# Side-chain swaps in a minibinder against a MerR-type HTH domain

The binder covers a mostly helical surface of an HTH MerR-type domain-containing protein from Cyanophyceae. Aromatic and aliphatic side chains form a hydrophobic patch there, bordered by polar and charged residues. All structures and effects on binding described here come from computation, and none has been measured.

Target sequence: MFQIGAVSRSLGLNPQTVYFYERIGLIPPPQRTGAGYRLFSQQDLERLAFIVRAKSLGLSLEEIKEILALKDGQLLTCSEVQNRLLNKLEAIDENIRQLQALREELLPLVARCGHNLDPNHPEKQCVVLEENTDTSADQV

Starting binder sequence: NALRRRIRRFLDLRRFFRRVLRRNRRRAAAGLEDDDFTLSAQEIQDMSEYLSKEEAAMRRAMQ

Modelled complex:
């Protein structure tokens, strides 16, 4: 049995993080001493180590909670794990597409800043981030 | 009822997280930033993201 200090040092987890995991149900409530201190079993340490490893793979706490529920029910098959990892890859691919679209939006704004450069008026305020440029302006 | 219990649990969890942030900020201000006792930015982000998802789920259940 281990108190929070030993758990924290062994796994590199802040005690408050361990308490948060308990509060959200990632680990079961540990046993307590007569004085009220938490006592963690070897099984608790192994469960926390699993959570740490899953976090290092980029899984969210909610995803880890779902995986632990399957693992506790002996339903965590390789097919189930593969499906969850494929869903995470799909989300990553969508983020890549969105960042590429943002890049395409920025390129013309950079070009408009270039067109608005005026060496005679370097202190002029920029309006490129506002929507309607060149509506009644002279030639770019 | 079940919705009232869910709301109460969320509010308690949010109160816990706010105490954690306050404690972490005090330790940083006092120069007690060691690896075992100061929460990392990632740990704080993980907690915050979990709370945000719980709040969103709660708002949907109230509709």
């Amino acid at each position: 049995m281990f108190q929070i200090g030993a758990v924290s040092r062994s796994l590199g987890l802040n005690p408050q993080t361990v308490y948060f995991y308990e509060r959200i149900g990632l680990i079961p409530p540990p046993q307590r001493t007569g004085a009220g201190y938490r006592l963690f079993s070897q099984q608790d340490l192994e469960r926390l180590a699993f959570i740490v490893r899953a976090k290092s793979l980029g899984l969210s706490l909610e995803e880890i909670k779902e995986i632990l529920a399957l693992k506790d029910g002996q339903l965590l098959t390789c097919s189930e794990v593969q499906n969850r990892l494929l869903n995470k890859l799909e989300a990553i691919d969508e983020n890549i597409r969105q960042l590429q679209a943002l890049r395409e939006e920025l390129l013309p704004l950079v070009a408009r800043c270039g067109h608005n450069l005026d060496p005679n008026h370097p202190e002029k305020q920029c309006v490129v981030l506002e929507e309607n440029t060149d509506t009644s302006a002279d030639q770019v | 009822n079940a919705l009232r219990r869910r709301i109460r649990r969320f509010l308690d969890l949010r109160r816990f997280f706010r105490r954690v942030l306050r404690r972490n900020r005090r330790r940083a201000a006092a120069g007690l930033e060691d690896d075992d006792f100061t929460l990392s930015a990632q740990e704080i982000q993980d907690m915050s993201e979990y709370l945000s998802k719980e709040e969103a789920a709660m708002r949907r259940a109230m509709q």

The 63-residue binder meets this surface with two helices and the loop between them. From helix 1, Leu13 and Phe16 lie against target Phe20 and its neighbours. The loop passes target Asn14. From helix 2, Met47 and Tyr50 also reach target Phe20, while Glu43 and Asp46 engage target Thr17 and Lys55. Each variant is made from the current lead and compared with it, beginning with this design.

## E43Y/D46H

With E43Y/D46H in helix 2, the design is predicted to bind far worse. In the current lead, Glu43 hydrogen-bonds to target Thr17, and Asp46 forms a salt bridge with target Lys55 while touching Leu61. The variant cannot be placed reliably, so its contacts are unknown. Replacing both carboxylates with rings may cost the charge pair and crowd the interface, but neither swap can be singled out.

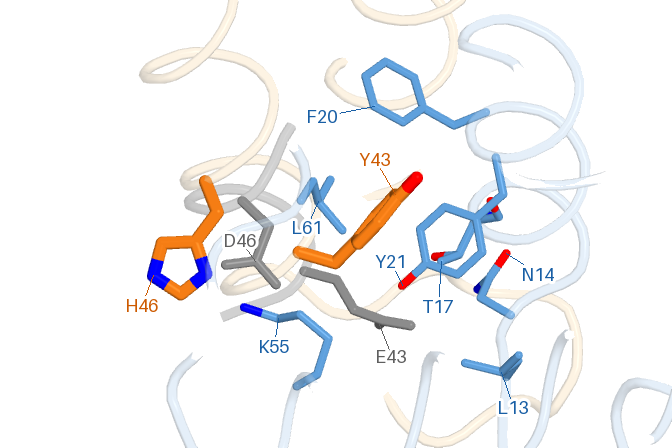
E43Y/D46H laid onto the earlier design's pose near target Thr17, Lys55 and Leu61, with old side chains gray, new ones orange and target residues blue. In every panel, a dashed line is a polar contact in that particular model; the text counts only contacts that most of the models share.

## F37Y/E43N

The F37Y/E43N variant is expected to be a weaker binder. In the loop, Tyr37 retains the backbone hydrogen bond to target Asn14 and adds contact with Pro15. On helix 2, Asn43 hydrogen-bonds to target Thr17 as the glutamate does. These contacts do not account for the decline.

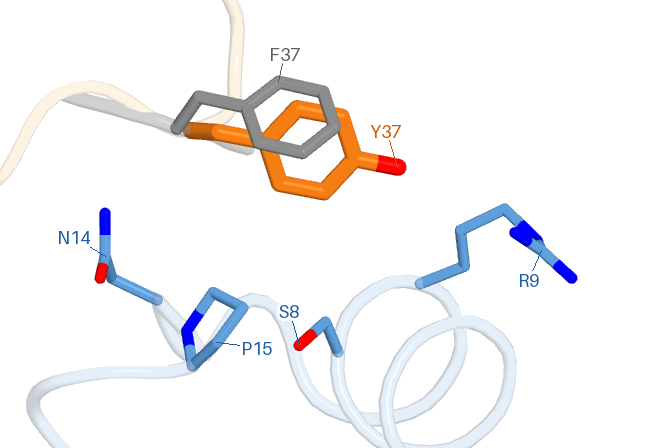
F37Y beside target Asn14 and Pro15.

## L13F

The helix 1 swap L13F gives a variant predicted to bind far worse. Leu13 rests against target Phe20 and Ile24, whereas phenylalanine leaves the complex without a dependable arrangement. Both side chains are hydrophobic, so the likely difficulty is fitting a larger, rigid ring into this space.

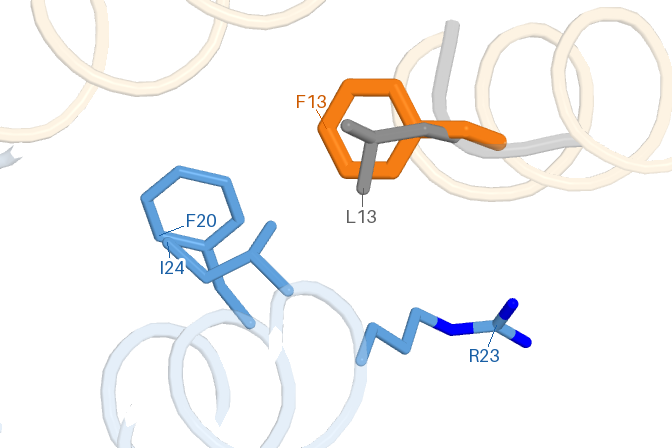
L13F with target Phe20, Arg23 and Ile24.

## M47Q

Predicted binding is about the same with M47Q. Met47 on helix 2 lies against target Thr17 and Phe20. Glutamine keeps the Phe20 contact and hydrogen-bonds to Thr17, and binder Phe17 now also reaches target Phe20. A flexible side chain of similar length apparently suits this boundary between polar and nonpolar surface. The swap is not carried forward.

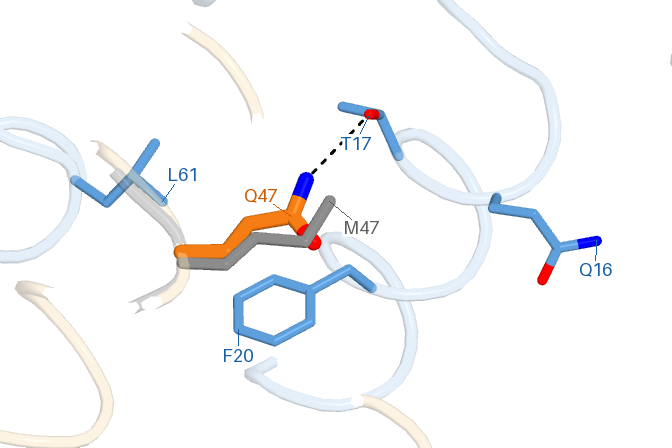
M47Q among target Gln16, Thr17, Phe20 and Leu61.

## N1S/D34P

The N1S/D34P variant is predicted to bind better. Neither loop position has a persistent target contact before or after, although binder Phe37 gains one with target Gln16. Proline restricts the backbone and may settle the loop in a useful shape, but its effect cannot be separated from that of Ser1. This variant becomes the current lead, and both swaps carry forward.

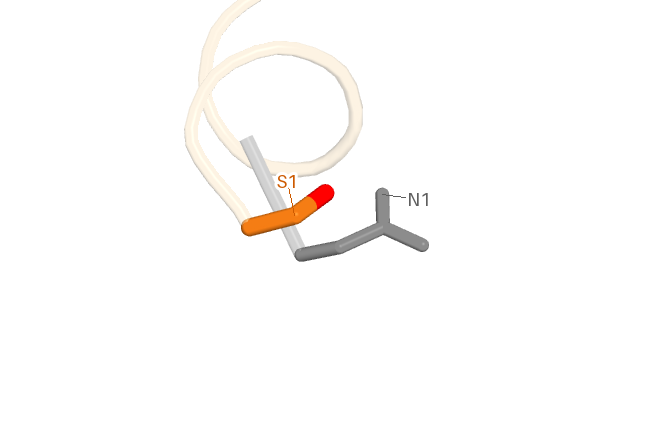
N1S, with no target residue near enough to be drawn.

## D12W

Introducing D12W into helix 1 is expected to make a much weaker binder. In the current lead, Asp12 forms a salt bridge with target Arg23. Tryptophan lies against that arginine but cannot balance its charge. Binder Val20 also loses target Gln16, and binder Arg9 approaches the like-charged target Lys65. Binder Arg19 no longer sits near Arg23, but any relief from that repulsion seems too small to offset the losses.

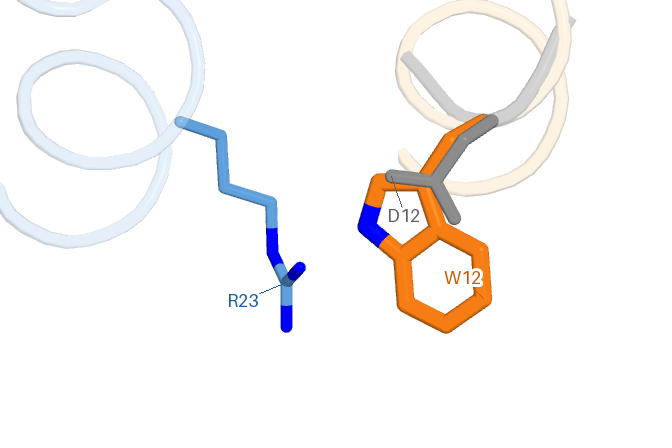
D12W next to target Arg23.

## Y50M

The Y50M variant is predicted to bind far worse. Tyr50 on helix 2 covers target Phe20, Ile24 and Leu61 and hydrogen-bonds to Lys65. Methionine retains those hydrophobic partners and touches target Glu62, but lacks the hydrogen bond. Even a new salt bridge from binder Lys53 to Glu62 does not compensate, suggesting that the broad ring, its hydroxyl or both matter here.

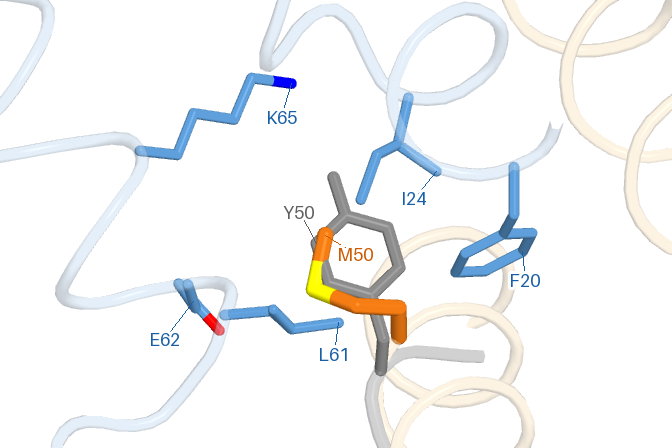
Y50M with target Phe20, Ile24, Leu61, Glu62 and Lys65.

## M47A/Y50N

Together, M47A/Y50N are expected to yield a much weaker binder. Met47 and Tyr50 both cover target Phe20 in the current lead, and no reliable binding geometry emerges with the smaller residues. The pair probably removes too much nonpolar surface from helix 2. Given Y50M, losing the tyrosine could suffice, so the cost of Ala47 remains unknown.

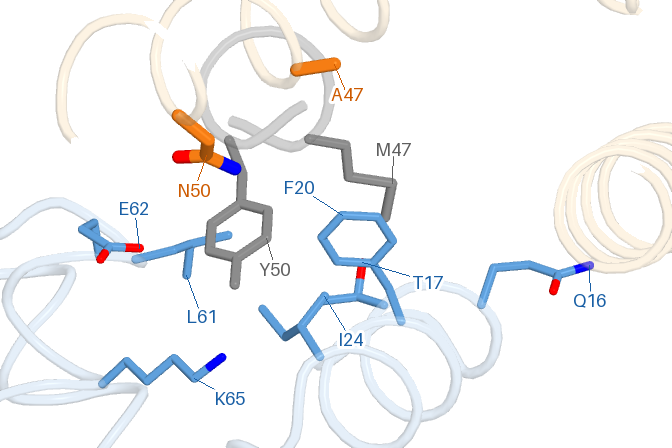
M47A/Y50N laid onto the earlier design's pose, near target Thr17, Phe20, Ile24, Leu61 and Lys65.

## T38S

With T38S, the design is predicted to bind worse. Either residue hydrogen-bonds to target Asn14 through the backbone. However, neighbouring binder Leu39 loses its contact with Asn14, while binder Lys53 gains one with target Glu62. The branched threonine side chain may help hold the loop in shape in a way that serine cannot.

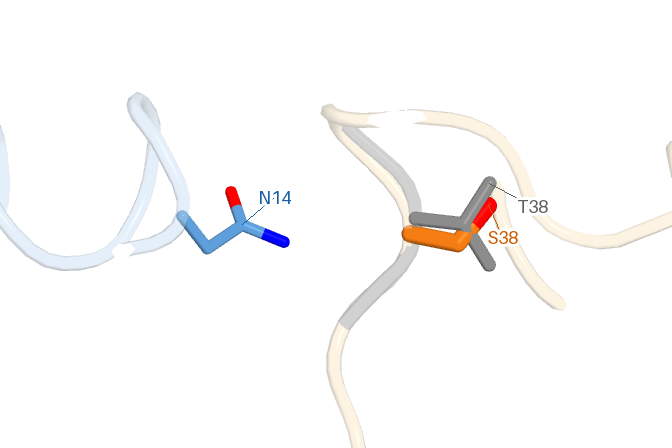
T38S beside target Asn14.

## D12R/F37D

The double swap D12R/F37D is expected to produce a weaker binder. Reversing the charge at position 12 removes the salt bridge to target Arg23, and Arg12 finds no lasting partner. In the loop, Phe37 touches target Pro15 and Gln16, but Asp37 keeps only Gln16, and binder Leu39 leaves target Asn14. The result agrees with a role for Asp12, although either swap could contribute.

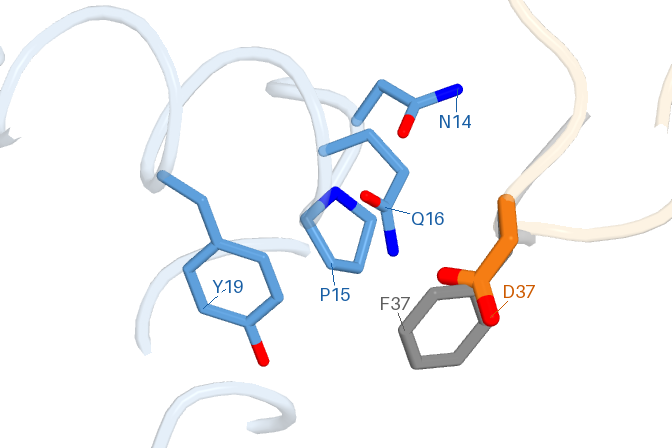
F37D with target Asn14, Pro15, Gln16 and Tyr19.

## L13A

The helix 1 swap L13A gives a variant predicted to bind better. Leu13 contacts target Phe20, Arg23 and Ile24 in the current lead, and alanine hardly reaches them. Binder Arg9 now lies against Arg23 and Ile24, despite coming near the positive charge of target Lys65. Taken with L13F, this suggests that less bulk lets helix 1 seat more comfortably. The variant becomes the current lead, adding L13A to N1S/D34P.

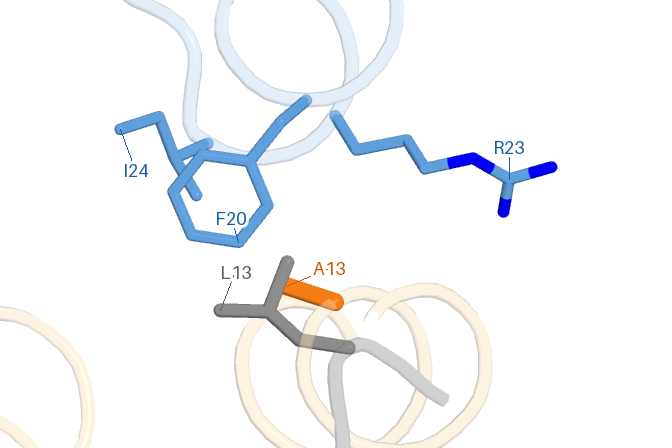
L13A with target Phe20, Arg23 and Ile24.

## R9V

R9V leaves predicted binding essentially unchanged. On helix 1, valine gives up most of the contact that Arg9 makes with target Arg23 and Ile24, but it also removes a positive charge near target Lys65. These effects may cancel, or both may be small. The Arg9 contacts alone are thus unlikely to explain the L13A result. The current lead keeps arginine.

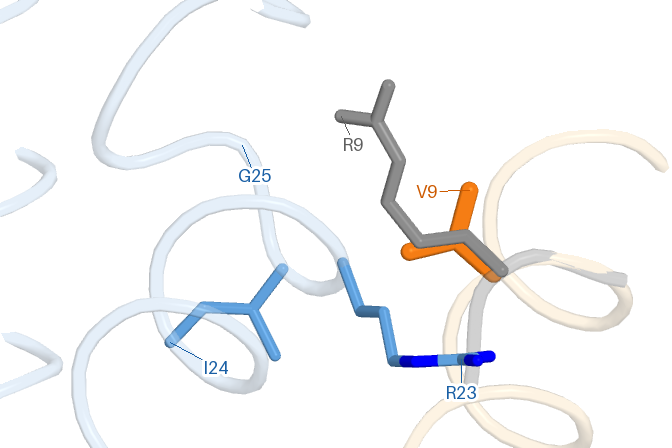
R9V near target Arg23, Ile24 and Gly25.

## K53G

The K53G variant is expected to bind about as well as the current lead. Lys53 on helix 2 forms a salt bridge with target Glu62, and glycine makes no sustained contact. This charge pair appears to add little, as is common when water competes for both partners. The swap is not adopted.

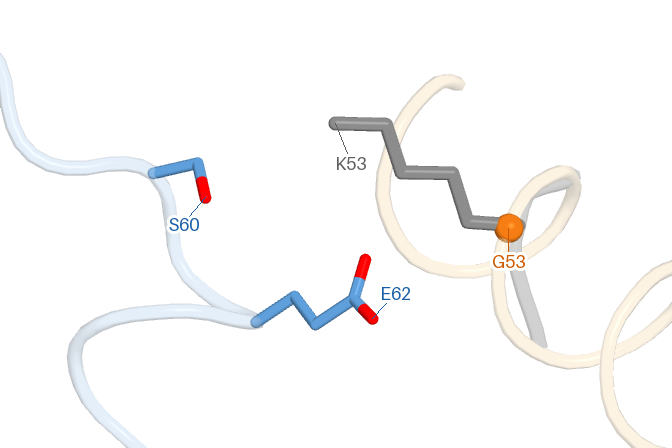
K53G near target Ser60 and Glu62.

## R19P

With R19P, the design is predicted to bind far worse. Arg19 sits close to the like-charged target Arg23, yet replacing it with proline leaves the binder's position on the target uncertain. Proline lacks the amide hydrogen needed for helical hydrogen bonding, so disruption of helix 1 probably outweighs any electrostatic benefit.

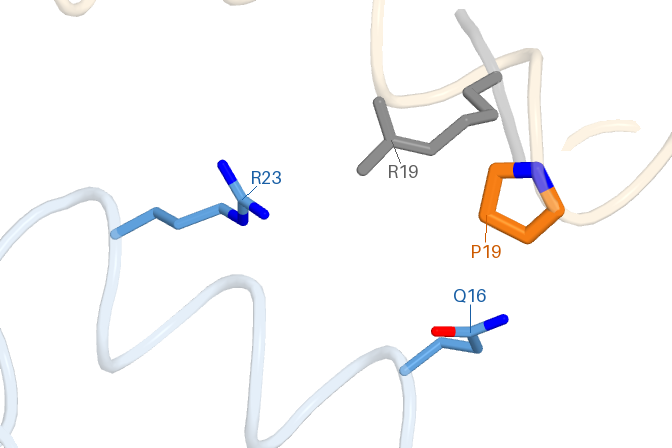
R19P laid onto the earlier design's pose, with target Gln16 and Arg23.

## E43A/K53G

Combining E43A/K53G makes no appreciable difference to predicted binding. Ala43 loses the glutamate's hydrogen bond and only grazes target Thr17, while Gly53 again gives up the salt bridge to target Glu62. Since K53G alone is also neutral, the Glu43 hydrogen bond appears dispensable. The current lead stays as it is.

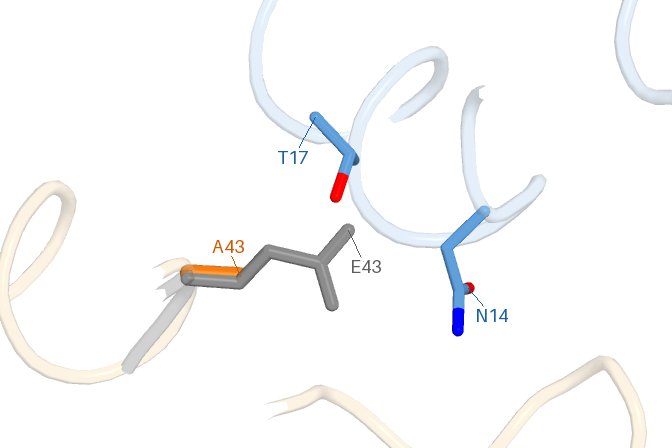
E43A beside target Asn14 and Thr17.

## L39S/D46W

The L39S/D46W variant is expected to be a weaker binder. Leu39 in the loop rests on target Asn14 and Gln16, which serine scarcely reaches. On helix 2, Trp46 touches target Lys55 but cannot reproduce the aspartate's salt bridge. Lost loop contact and lost charge pairing are both plausible causes, and this variant does not distinguish them.

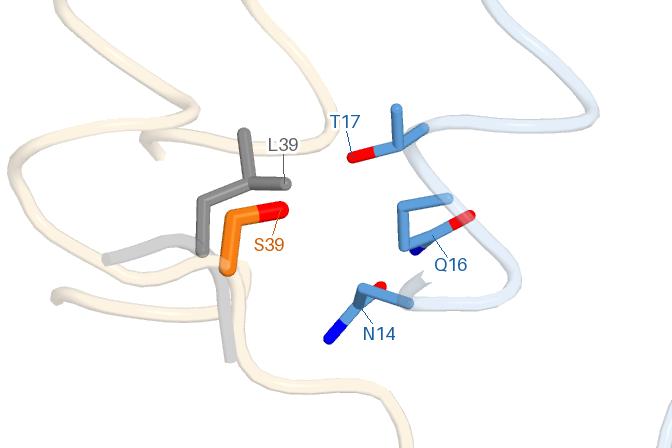
L39S with target Asn14, Gln16 and Thr17.

## D36N

After D36N, the design is predicted to bind much as before. The backbone hydrogen bond from this loop position to target Asn14 persists, consistent with an interaction that needs no side-chain charge. Binder Leu39 loses its Asn14 contact here too, so that loss alone is unlikely to explain T38S or D12R/F37D. Asp36 remains in the current lead.

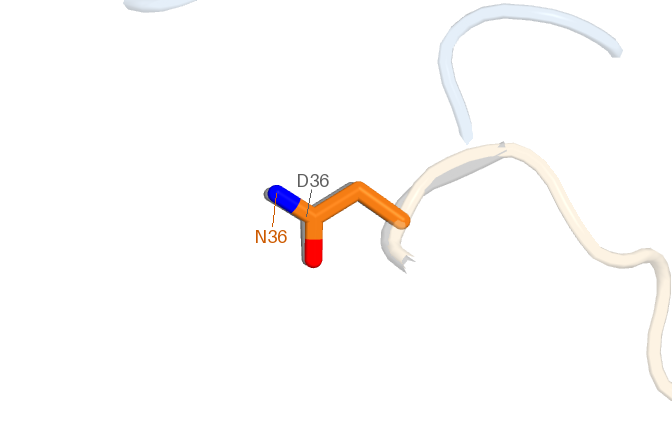
D36N, with no target residue within drawing range.

## V20N/F37N

The V20N/F37N pair is expected to give a binder of similar strength. On helix 1, Asn20 preserves the valine's contact with target Gln16 and adds a hydrogen bond. Asn37 also touches and hydrogen-bonds to Gln16 but lacks the phenylalanine's contact with target Pro15, and binder Leu39 parts from target Asn14. The new amide interactions may offset these losses. Neither swap is kept.

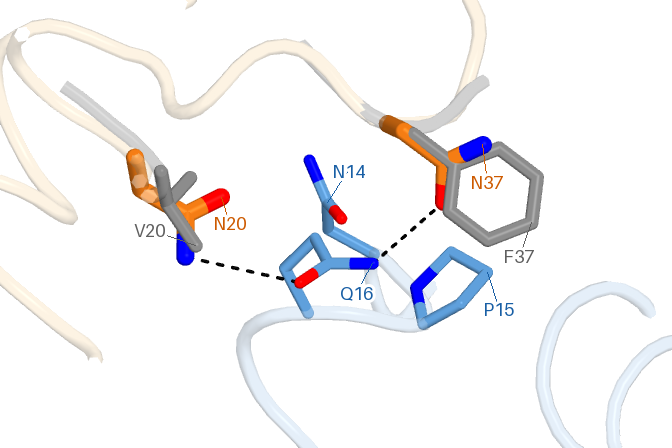
V20N/F37N around target Asn14, Pro15 and Gln16.

## A13Y

The A13Y variant is predicted to bind far worse. Ala13 makes only marginal contact with target Phe20, Arg23 and Ile24. Tyrosine lies against the latter two, while binder Arg9 loses both and no longer sits near target Lys65. As with phenylalanine, a large ring here probably keeps helix 1 from seating well, even though it makes contacts of its own.

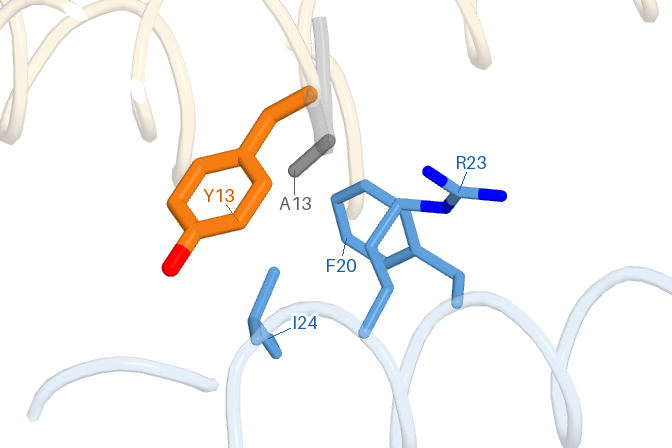
A13Y with target Phe20, Arg23 and Ile24.

## N1S/L13A/D34P

The best design overall carries N1S/L13A/D34P. It is predicted to bind far better than the starting design, and its interface is modelled with confidence.

Final binder sequence: SALRRRIRRFLDARRFFRRVLRRNRRRAAAGLEPDDFTLSAQEIQDMSEYLSKEEAAMRRAMQ

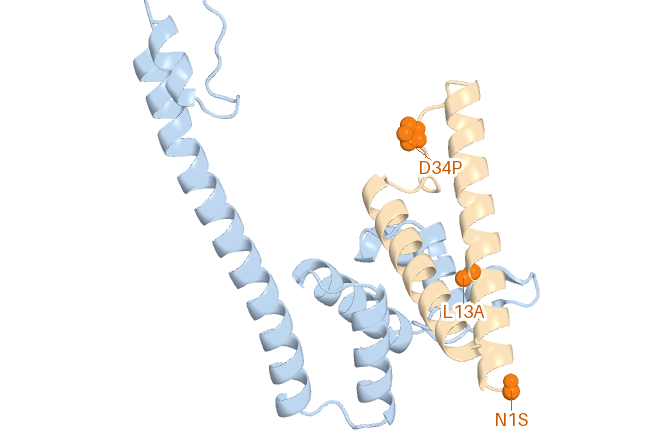
The whole final complex, with the target pale blue, the binder pale orange and side chains that differ from the start shown as orange spheres.

## What the target wants from a binder

The predictions favor covering the patch of target Phe20, Ile24 and Leu61 with a tyrosine at binder position 50, which also hydrogen-bonds to target Lys65. Binder Phe16, Met47 and Leu51 complete the cover over Phe20. Position 47 accepts glutamine, while positions 16 and 51 are untested. Beside the patch, binder position 13 does best when small: alanine ranks above leucine, and both aromatic residues tried fall far behind.

Around the patch, the predictions favor aspartate at binder position 12, opposite target Arg23. Binder Asp46 opposite target Lys55 may also help, though that evidence comes only from double swaps. Along target Asn14, Pro15 and Gln16, the preferred binder loop has backbone hydrogen bonds to Asn14, threonine at 38 and possibly leucine at 39. Pro34 is supported only in combination with Ser1.

Binder positions 9, 36, 43 and 53 each tolerate at least one replacement, and positions 20 and 37 accept asparagine together. The predictions argue against aromatic bulk at position 13, giving up Tyr50 or Asp12, and placing proline within helix 1 at position 19.